The target is SCP2 sterol binding domain containing 1, a mammalian protein, or possibly one domain of it. The site is a mostly helical patch, with nonpolar side chains bordered by polar residues and short loops.

Target sequence: MWKRTDHQPKIKAEDGPQVGQFKKLGSAQKPAMPHPLELPESQSFLVFEDISHHIKEAGAQMVKKVNAIFQLDITKDGKTILQRTIDLKNGSGDMYPGSARLPADTVFTIPEPVFMELVLGKINPQKAFLAGKFKVSGKVLLGQKLEKVFKDWAKC

Starting minibinder, 75 residues: MSEEQRAAAARLLDEAAEELRRALARGEDNAAEIRERYRDRIREIVGDNEEVIWLFQSGLIAEEKPDEAEAALNQ

Predicted starting complex, target first:
């Protein structure tokens, strides 16, 4: 894990009433945090909303580096509960609900707890894939570019 | 890949990362030799599945040298 820490709040209520210094806002303060307990109890929806704002601000540069379309199907109990497409191939980038409107290069099917561990940097993505903790269809190696997107988002 | 191959690959990655960590802690400079041995071992499990072998090596680098793994992701 690359270090350094600081607590990197998103906009998220912790259990306490005043938690502003550790709340996470989209790109404002990503956790260089060493405190997993201060990361939000995450619903993947909130993570995607934050990533969407990040793409609106930095998408043109991301398109140049990534040049791919990803579809992510988040599951719970074997059922898709959230579906998002990250288009970092066209225009200045976009993220939208639903399946890819242009052919996706890679489709990920990920249980929500695994997704949260991946975006928070708590597990090794290559190990998780090799162990079968999530499924990938299409161009598997492009998943490393998506990993970079999540890491850059998490640093902001 | 079969479920058994996946489990074996994941265990092998953990083993390789631990061996590299211990070698570094002892001041040994044999990381390249260790990585090569584990490349041979992952190939024994998955055959000529070059995507899996590449993912294994990338995952090992990520366990050992996060900055180099991040630089590779920029390609």

All structures and binding outcomes here are predictions, with no affinity measurements behind them.

In the starting model, binder helix 1 lies along target Lys127 and the stretch from Phe129 to Gly132. Helix 3 meets target Asn124, Gln126, Phe129, Leu130, Leu141 and Gln144, while helix 4 and the tail reach target residues from Gln144 to Lys155. Each round edits the baseline, meaning the best design so far, and is compared with it.

## Round 1: A9M

A9M ranks worse than the starting design. Binder Ala9, on helix 1, only grazes target Leu130, and the methionine variant has no reliable bound model. A long side chain may be hard to fit there, though that is an inference.

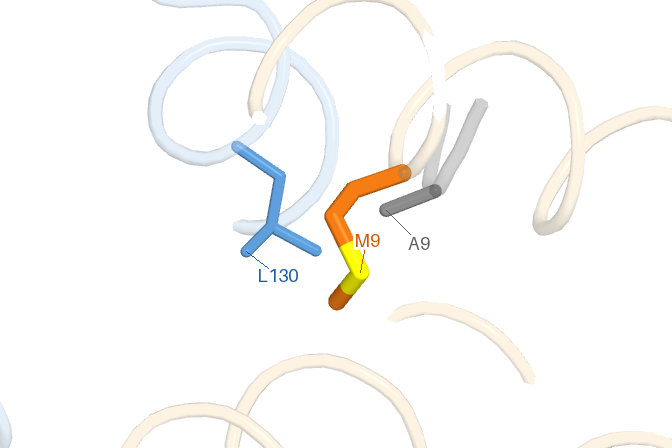
A9M near target Leu130, with the old side chain in gray, the new one in orange and the target in blue. The close-ups each come from a single predicted structure, whose polar contacts are dashed; the text goes by what most predictions agree on, which may be fewer bonds.

## Round 2: R6E/G59N/L73A

R6E/G59N/L73A is predicted to diminish binding. In the baseline, binder Arg6 hydrogen-bonds to the backbone of target Phe129, the Gly59 backbone bonds to target Asn124, and Leu73 rests against target Gln144, Glu147 and Lys148. The variant cannot be placed with confidence, and the charge reversal, added bulk and shortened side chain cannot be judged separately.

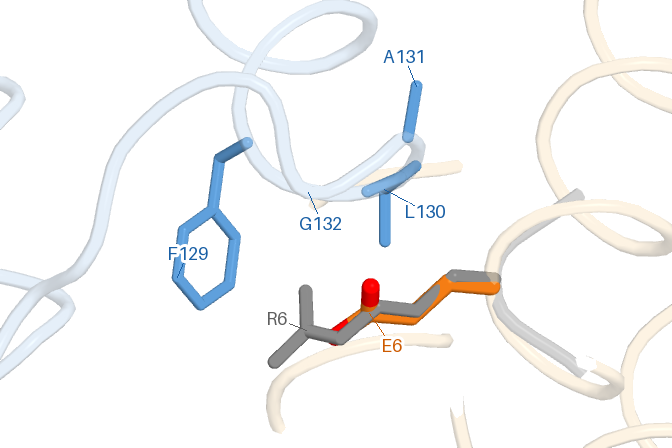
R6E overlaid on the earlier pose, beside target Phe129, Leu130, Ala131 and Gly132.

## Round 3: M1F

M1F gives a poorer predicted binder. Met1, at the binder's N-terminus, makes only marginal contact with target Leu130. The phenylalanine variant's placement is uncertain, and the contacts do not explain the loss.

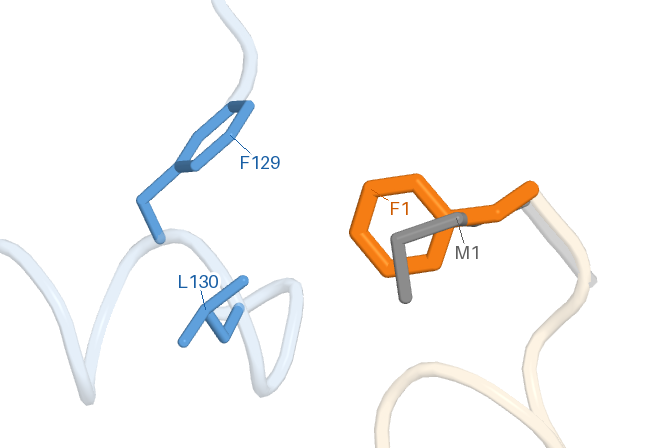
M1F superimposed on the earlier pose, with target Phe129 and Leu130.

## Round 4: S58L

With S58L, the design ranks worse. Binder Ser58 sits on helix 3 against target Gln126, and no dependable pose emerges with leucine. A small hydroxyl group plausibly suits this polar neighbor better than a bulky hydrocarbon does.

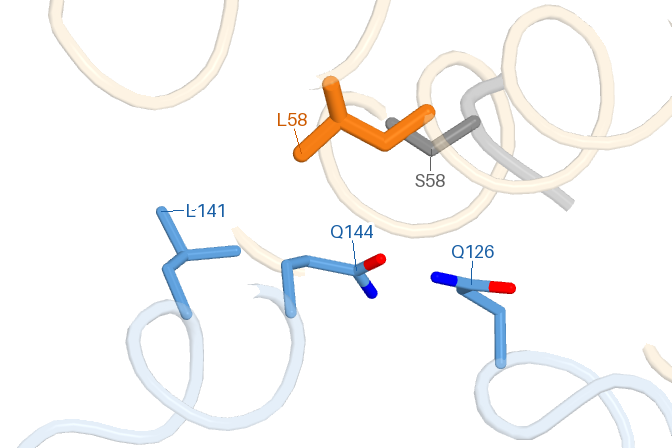
S58L among target Gln126, Leu141 and Gln144.

## Round 5: L13K/G59I/P66V

Predicted binding falls with L13K/G59I/P66V. Beforehand, binder Leu13 leans on target Lys127, Gly59 bonds through its backbone to target Asn124, and Pro66 has no consistent partner. The new interface is unresolved. Placing one lysine beside another could be repulsive, but either accompanying edit might also be responsible.

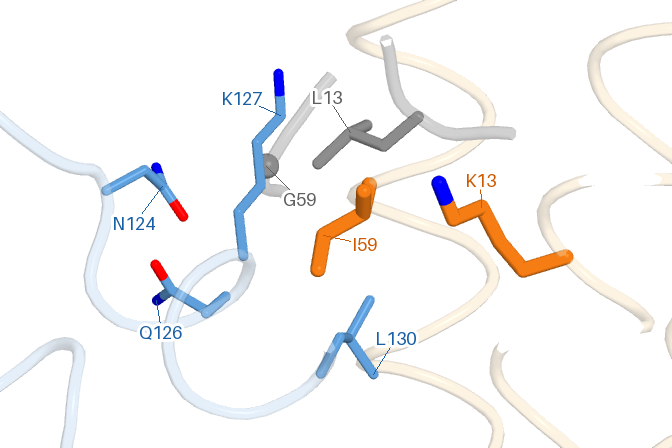
G59I and L13K with target Asn124, Gln126, Lys127 and Leu130.

## Round 6: Q75Y

Q75Y leaves the ranking essentially unchanged, so the starting design remains the baseline. The backbone of binder Gln75 hydrogen-bonds to target Lys145, whereas Tyr75 finds no lasting contact. Other losses include the salt bridge from binder Glu70 to target Lys155 and the packing of binder Leu73 against target Lys148. This suggests that these C-terminal contacts contribute little.

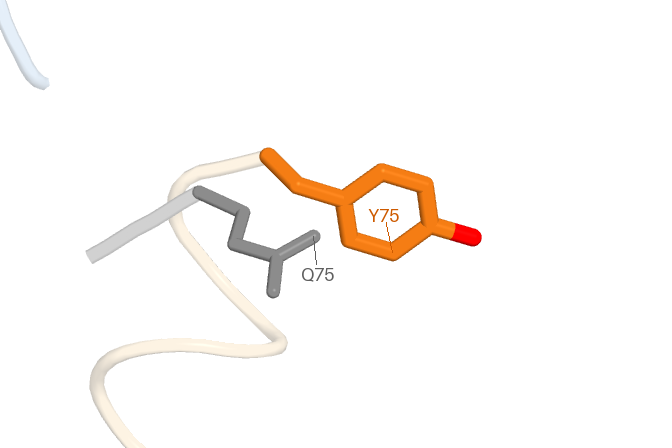
Q75Y, with no target residue near enough to draw.

## Round 7: E51R/A62S/E63N

E51R/A62S/E63N ranks far worse. Along helix 3 of the baseline, Glu51 lies against target Leu141, Ala62 skims target Asn124 and Gln126, and Glu63 hydrogen-bonds to that same Asn124. Reversing a charge or shortening a hydrogen-bonding side chain could matter, but with simultaneous edits and no trustworthy pose, the cause stays open.

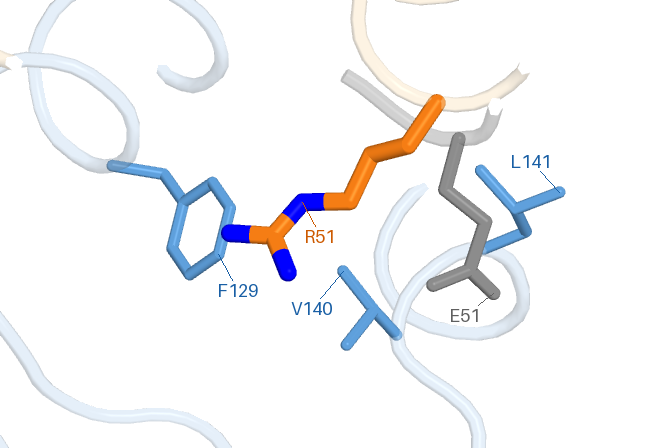
E51R laid onto the earlier pose, near target Phe129, Val140 and Leu141.

## Round 8: L55S

L55S is expected to diminish binding. Binder Leu55, on helix 3, nestles against target Phe129 and Leu141, while the serine variant has no convincing bound arrangement. A small polar side chain probably leaves this hydrophobic surface poorly covered.

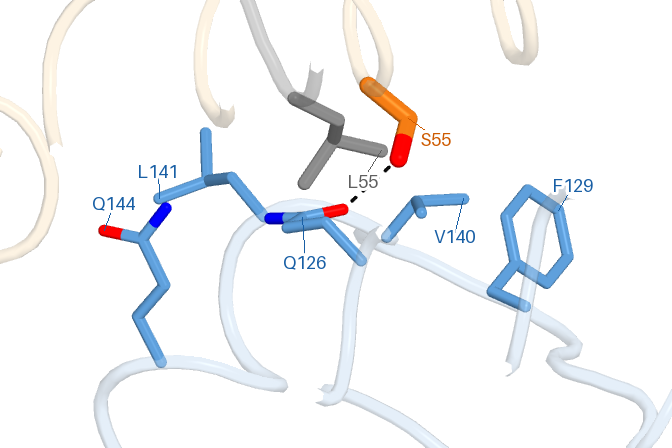
L55S facing target Gln126, Phe129, Val140, Leu141 and Gln144.

## Round 9: R6H

R6H ranks far better and becomes the baseline. Like arginine, binder His6 packs against target Leu130, Ala131 and Gly132, but its hydrogen bonding extends from the backbone of Phe129 to those of Leu130 and Gly132.

Here a target helix gives way to a loop, an arrangement that typically exposes backbone carbonyls. The compact imidazole ring may cap this helix end better than a long, flexible arginine. Meanwhile, binder Glu70 loses its salt bridge to target Lys155, and binder Leu73 and Asn74 lose interactions with target Lys148, again suggesting that these are dispensable.

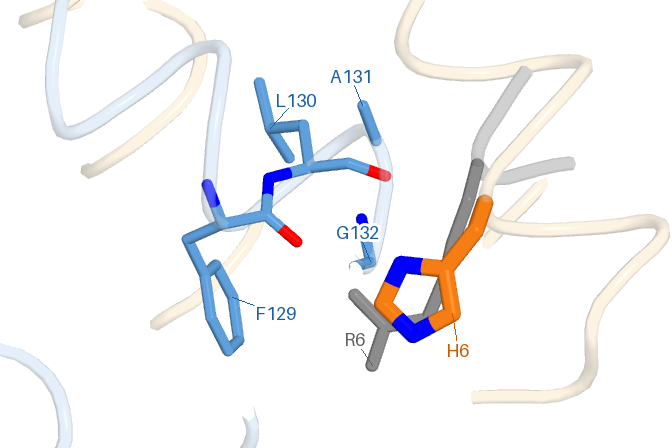
R6H beside target Phe129, Leu130, Ala131 and Gly132.

## Round 10: H6I

H6I makes a far poorer predicted binder, so histidine stays. The isoleucine side chain cannot form the hydrogen bonds that binder His6 makes to the target backbone, and the variant cannot be positioned reliably. Hydrophobic bulk alone appears insufficient here.

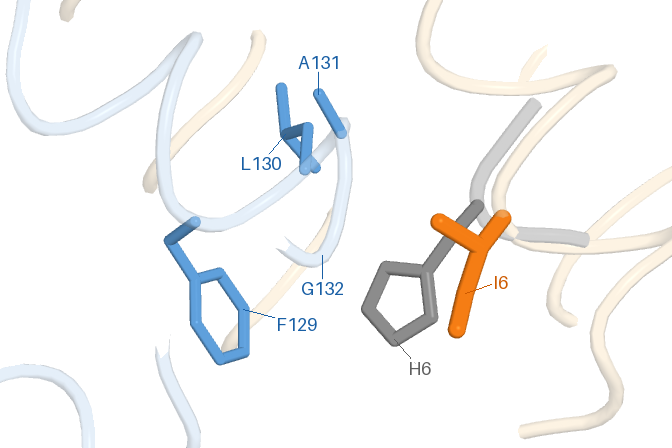
H6I overlaid on the earlier pose, with target Phe129 through Gly132.

## Round 11: G59Q

G59Q ranks about level with the baseline and is not kept. Binder Gly59 now only brushes target Asn124 and Gln126, whereas Gln59 reaches target Lys127 in a shifted pose. Binder His6 and Val52 gain packing against target Phe129, and Glu51 bonds to the backbone of target Leu141. In exchange, binder Asp14 loses its salt bridge to target Lys127, and binder Ala9 and Phe56 leave target Leu130. The gains and losses may simply cancel.

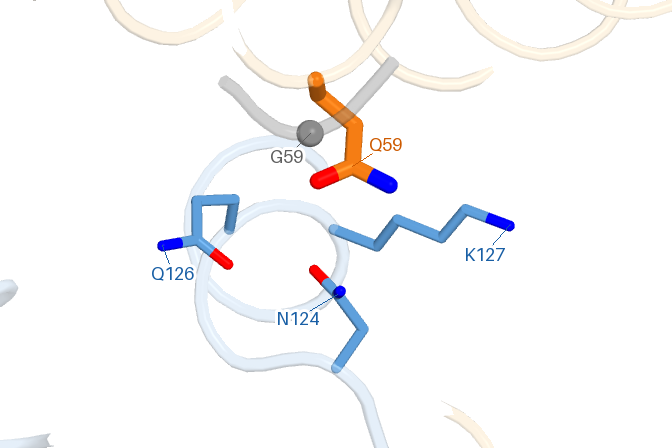
G59Q near target Asn124, Gln126 and Lys127.

## Round 12: A10L/L55Y/L73P

A10L/L55Y/L73P is predicted to diminish binding sharply. In the baseline, binder Ala10 touches target Ala131, Leu55 covers target Phe129, Val140 and Leu141, and Leu73 meets target Glu147. No credible pose shows what replaces these contacts. The larger side chains could crowd the interface and proline could disrupt helix 4, but neither effect is isolated.

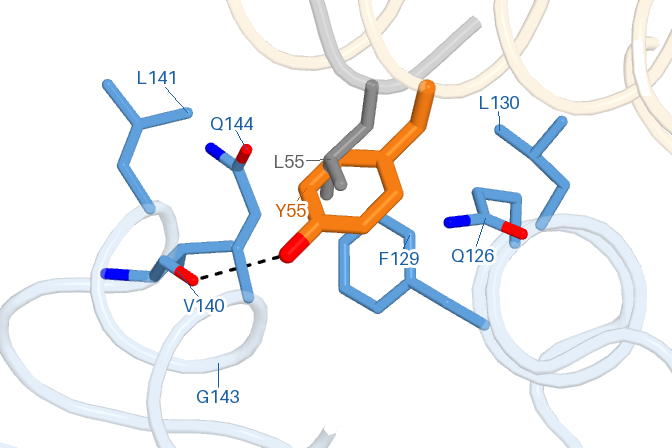
L55Y among target residues including Phe129, Leu130, Val140 and Leu141.

## Round 13: L13F

L13F ranks better and joins His6 in the baseline. Binder Leu13 contacts target Lys127, and Phe13 keeps that contact while also reaching target Leu130. The broader ring seems able to span the lysine's hydrocarbon stem and the nearby leucine. On helix 3, binder Val52 gains contact with target Phe129, and Leu55 with target Gln126.

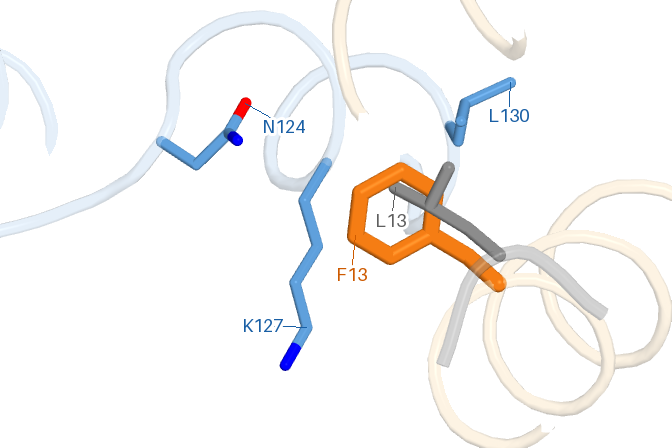
L13F with target Asn124, Lys127 and Leu130.

## Round 14: E63Q

E63Q makes no appreciable difference to the ranking, and the baseline stands. Binder Glu63 hydrogen-bonds to target Asn124, while Gln63 makes only a glancing contact. That bond is apparently worth little, perhaps because water competes for both partners.

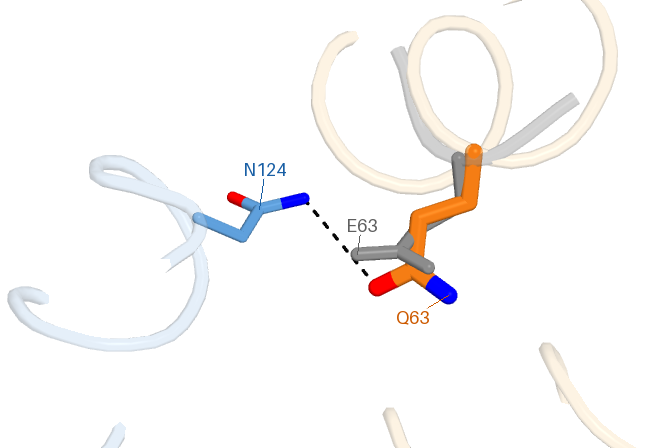
E63Q next to target Asn124.

## Round 15: H6N/E51L/L55V

H6N/E51L/L55V yields a much poorer predicted binder. Binder Asn6 retains the hydrogen bond to the backbone of target Leu130 but loses those to Phe129 and Gly132. As the pose shifts, binder Leu51 meets target Val140 instead of Leu141, and Val55 gives up target Leu141 and Gln144 while picking up Leu130. Reduced backbone bonding and poorer coverage of Leu141 are both plausible causes, and no single edit can take the blame.

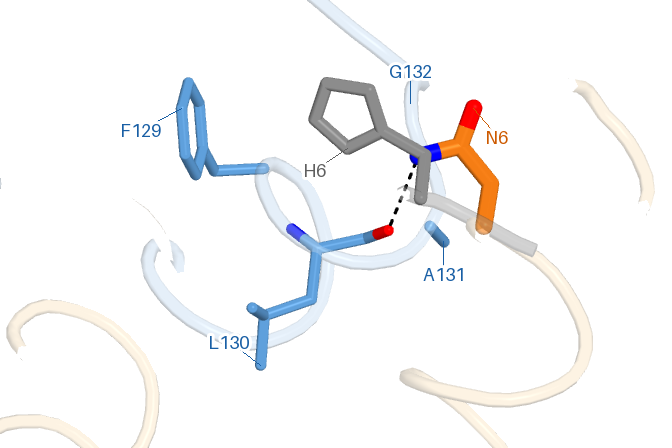
H6N beside target Phe129 through Gly132.

## Round 16: V52I/W54E/E63Q

V52I/W54E/E63Q is predicted to boost binding, and all three edits carry forward. Binder Ile52 holds valine's contact with target Phe129 using a slightly larger side chain. Glu54 keeps tryptophan's contact with target Leu141 but not Gln144, and Gln63 hydrogen-bonds to target Asn124 as glutamate did.

Nearby, binder Glu51 gains a bond to the backbone of target Val140, and Leu55 trades target Leu141 and Gln144 for Leu130. Since E63Q alone is neutral on the same baseline, the gain probably involves V52I, W54E or the combination.

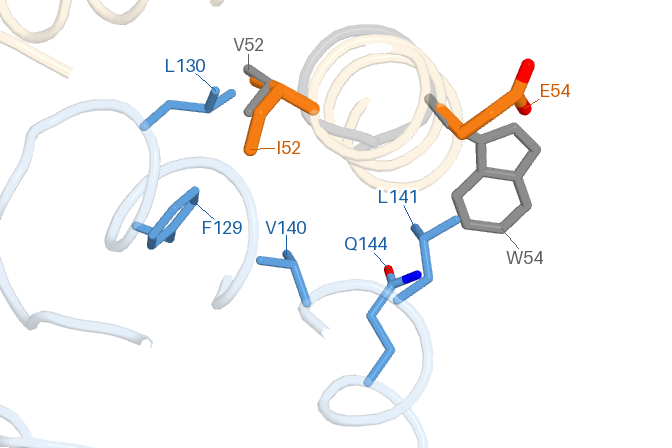
V52I and W54E with target Phe129, Leu130, Val140, Leu141 and Gln144.

## Round 17: S58P

S58P ranks far worse and is dropped. In this baseline, binder Ser58 hydrogen-bonds to target Gln144, whereas Pro58 has no stable contact. The pose moves, and despite some new packing, binder Gly59 loses its backbone bond to target Asn124 and Leu55 leaves target Leu130. Proline lacks both the hydroxyl and a backbone NH, so it likely removes a useful interaction while distorting helix 3.

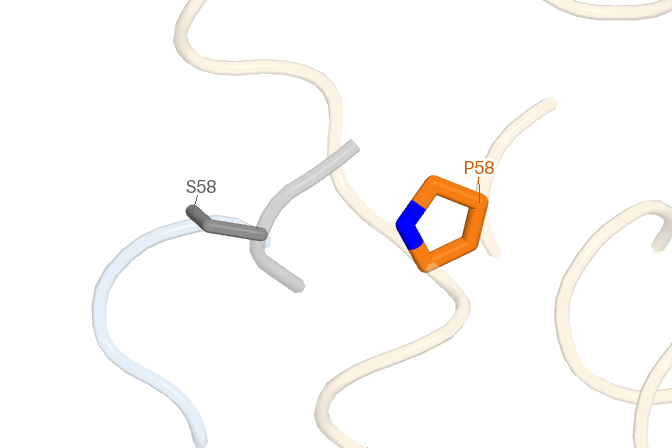
S58P with the old binder laid onto the new pose and no target residue close enough to draw.

## What the predictions favor

The best design overall comes from round 16. It carries R6H/L13F/V52I/W54E/E63Q, ranks far better than the start and has a confidently predicted interface.

Final sequence: MSEEQHAAAARLFDEAAEELRRALARGEDNAAEIRERYRDRIREIVGDNEEIIELFQSGLIAQEKPDEAEAALNQ

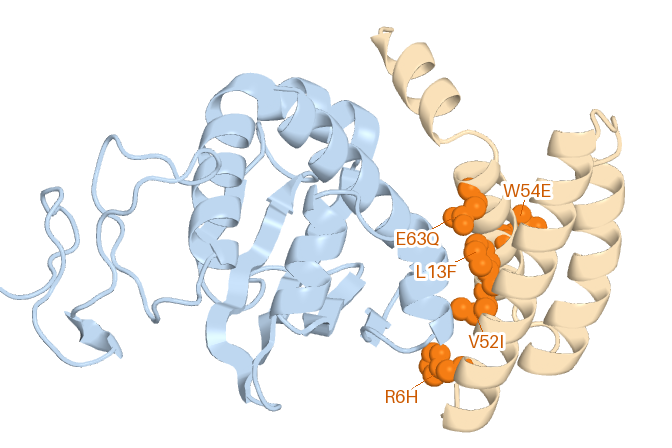
The final complex, with the target in pale blue, the binder in pale orange and side chains that differ from the start as orange spheres.

On binder helix 1, the predictions most clearly favor histidine at position 6, bonding to the target backbone at Phe129, Leu130 and Gly132. They also favor phenylalanine at 13, lying across target Lys127 and Leu130. Small alanines remain at binder positions 9 and 10, and Asp14 pairs with target Lys127.

On helix 3, the favored design covers target Phe129 and Leu130 with hydrophobic Ile52, Leu55 and Phe56. Hydrogen bonds surround this patch: binder Glu51 to the backbone of target Val140 and Leu141, Ser58 to target Gln144, and Gln63 and the Gly59 backbone to target Asn124. Binder Ile52 and Glu54 are supported only as part of a combination, while positions 59, 63 and 75 tolerate at least some change.

The predictions argue against isoleucine or a return to arginine at binder position 6, methionine at 9, serine at 55, and leucine or proline at 58. Phenylalanine at position 1 is also disfavored, for reasons the contacts do not reveal.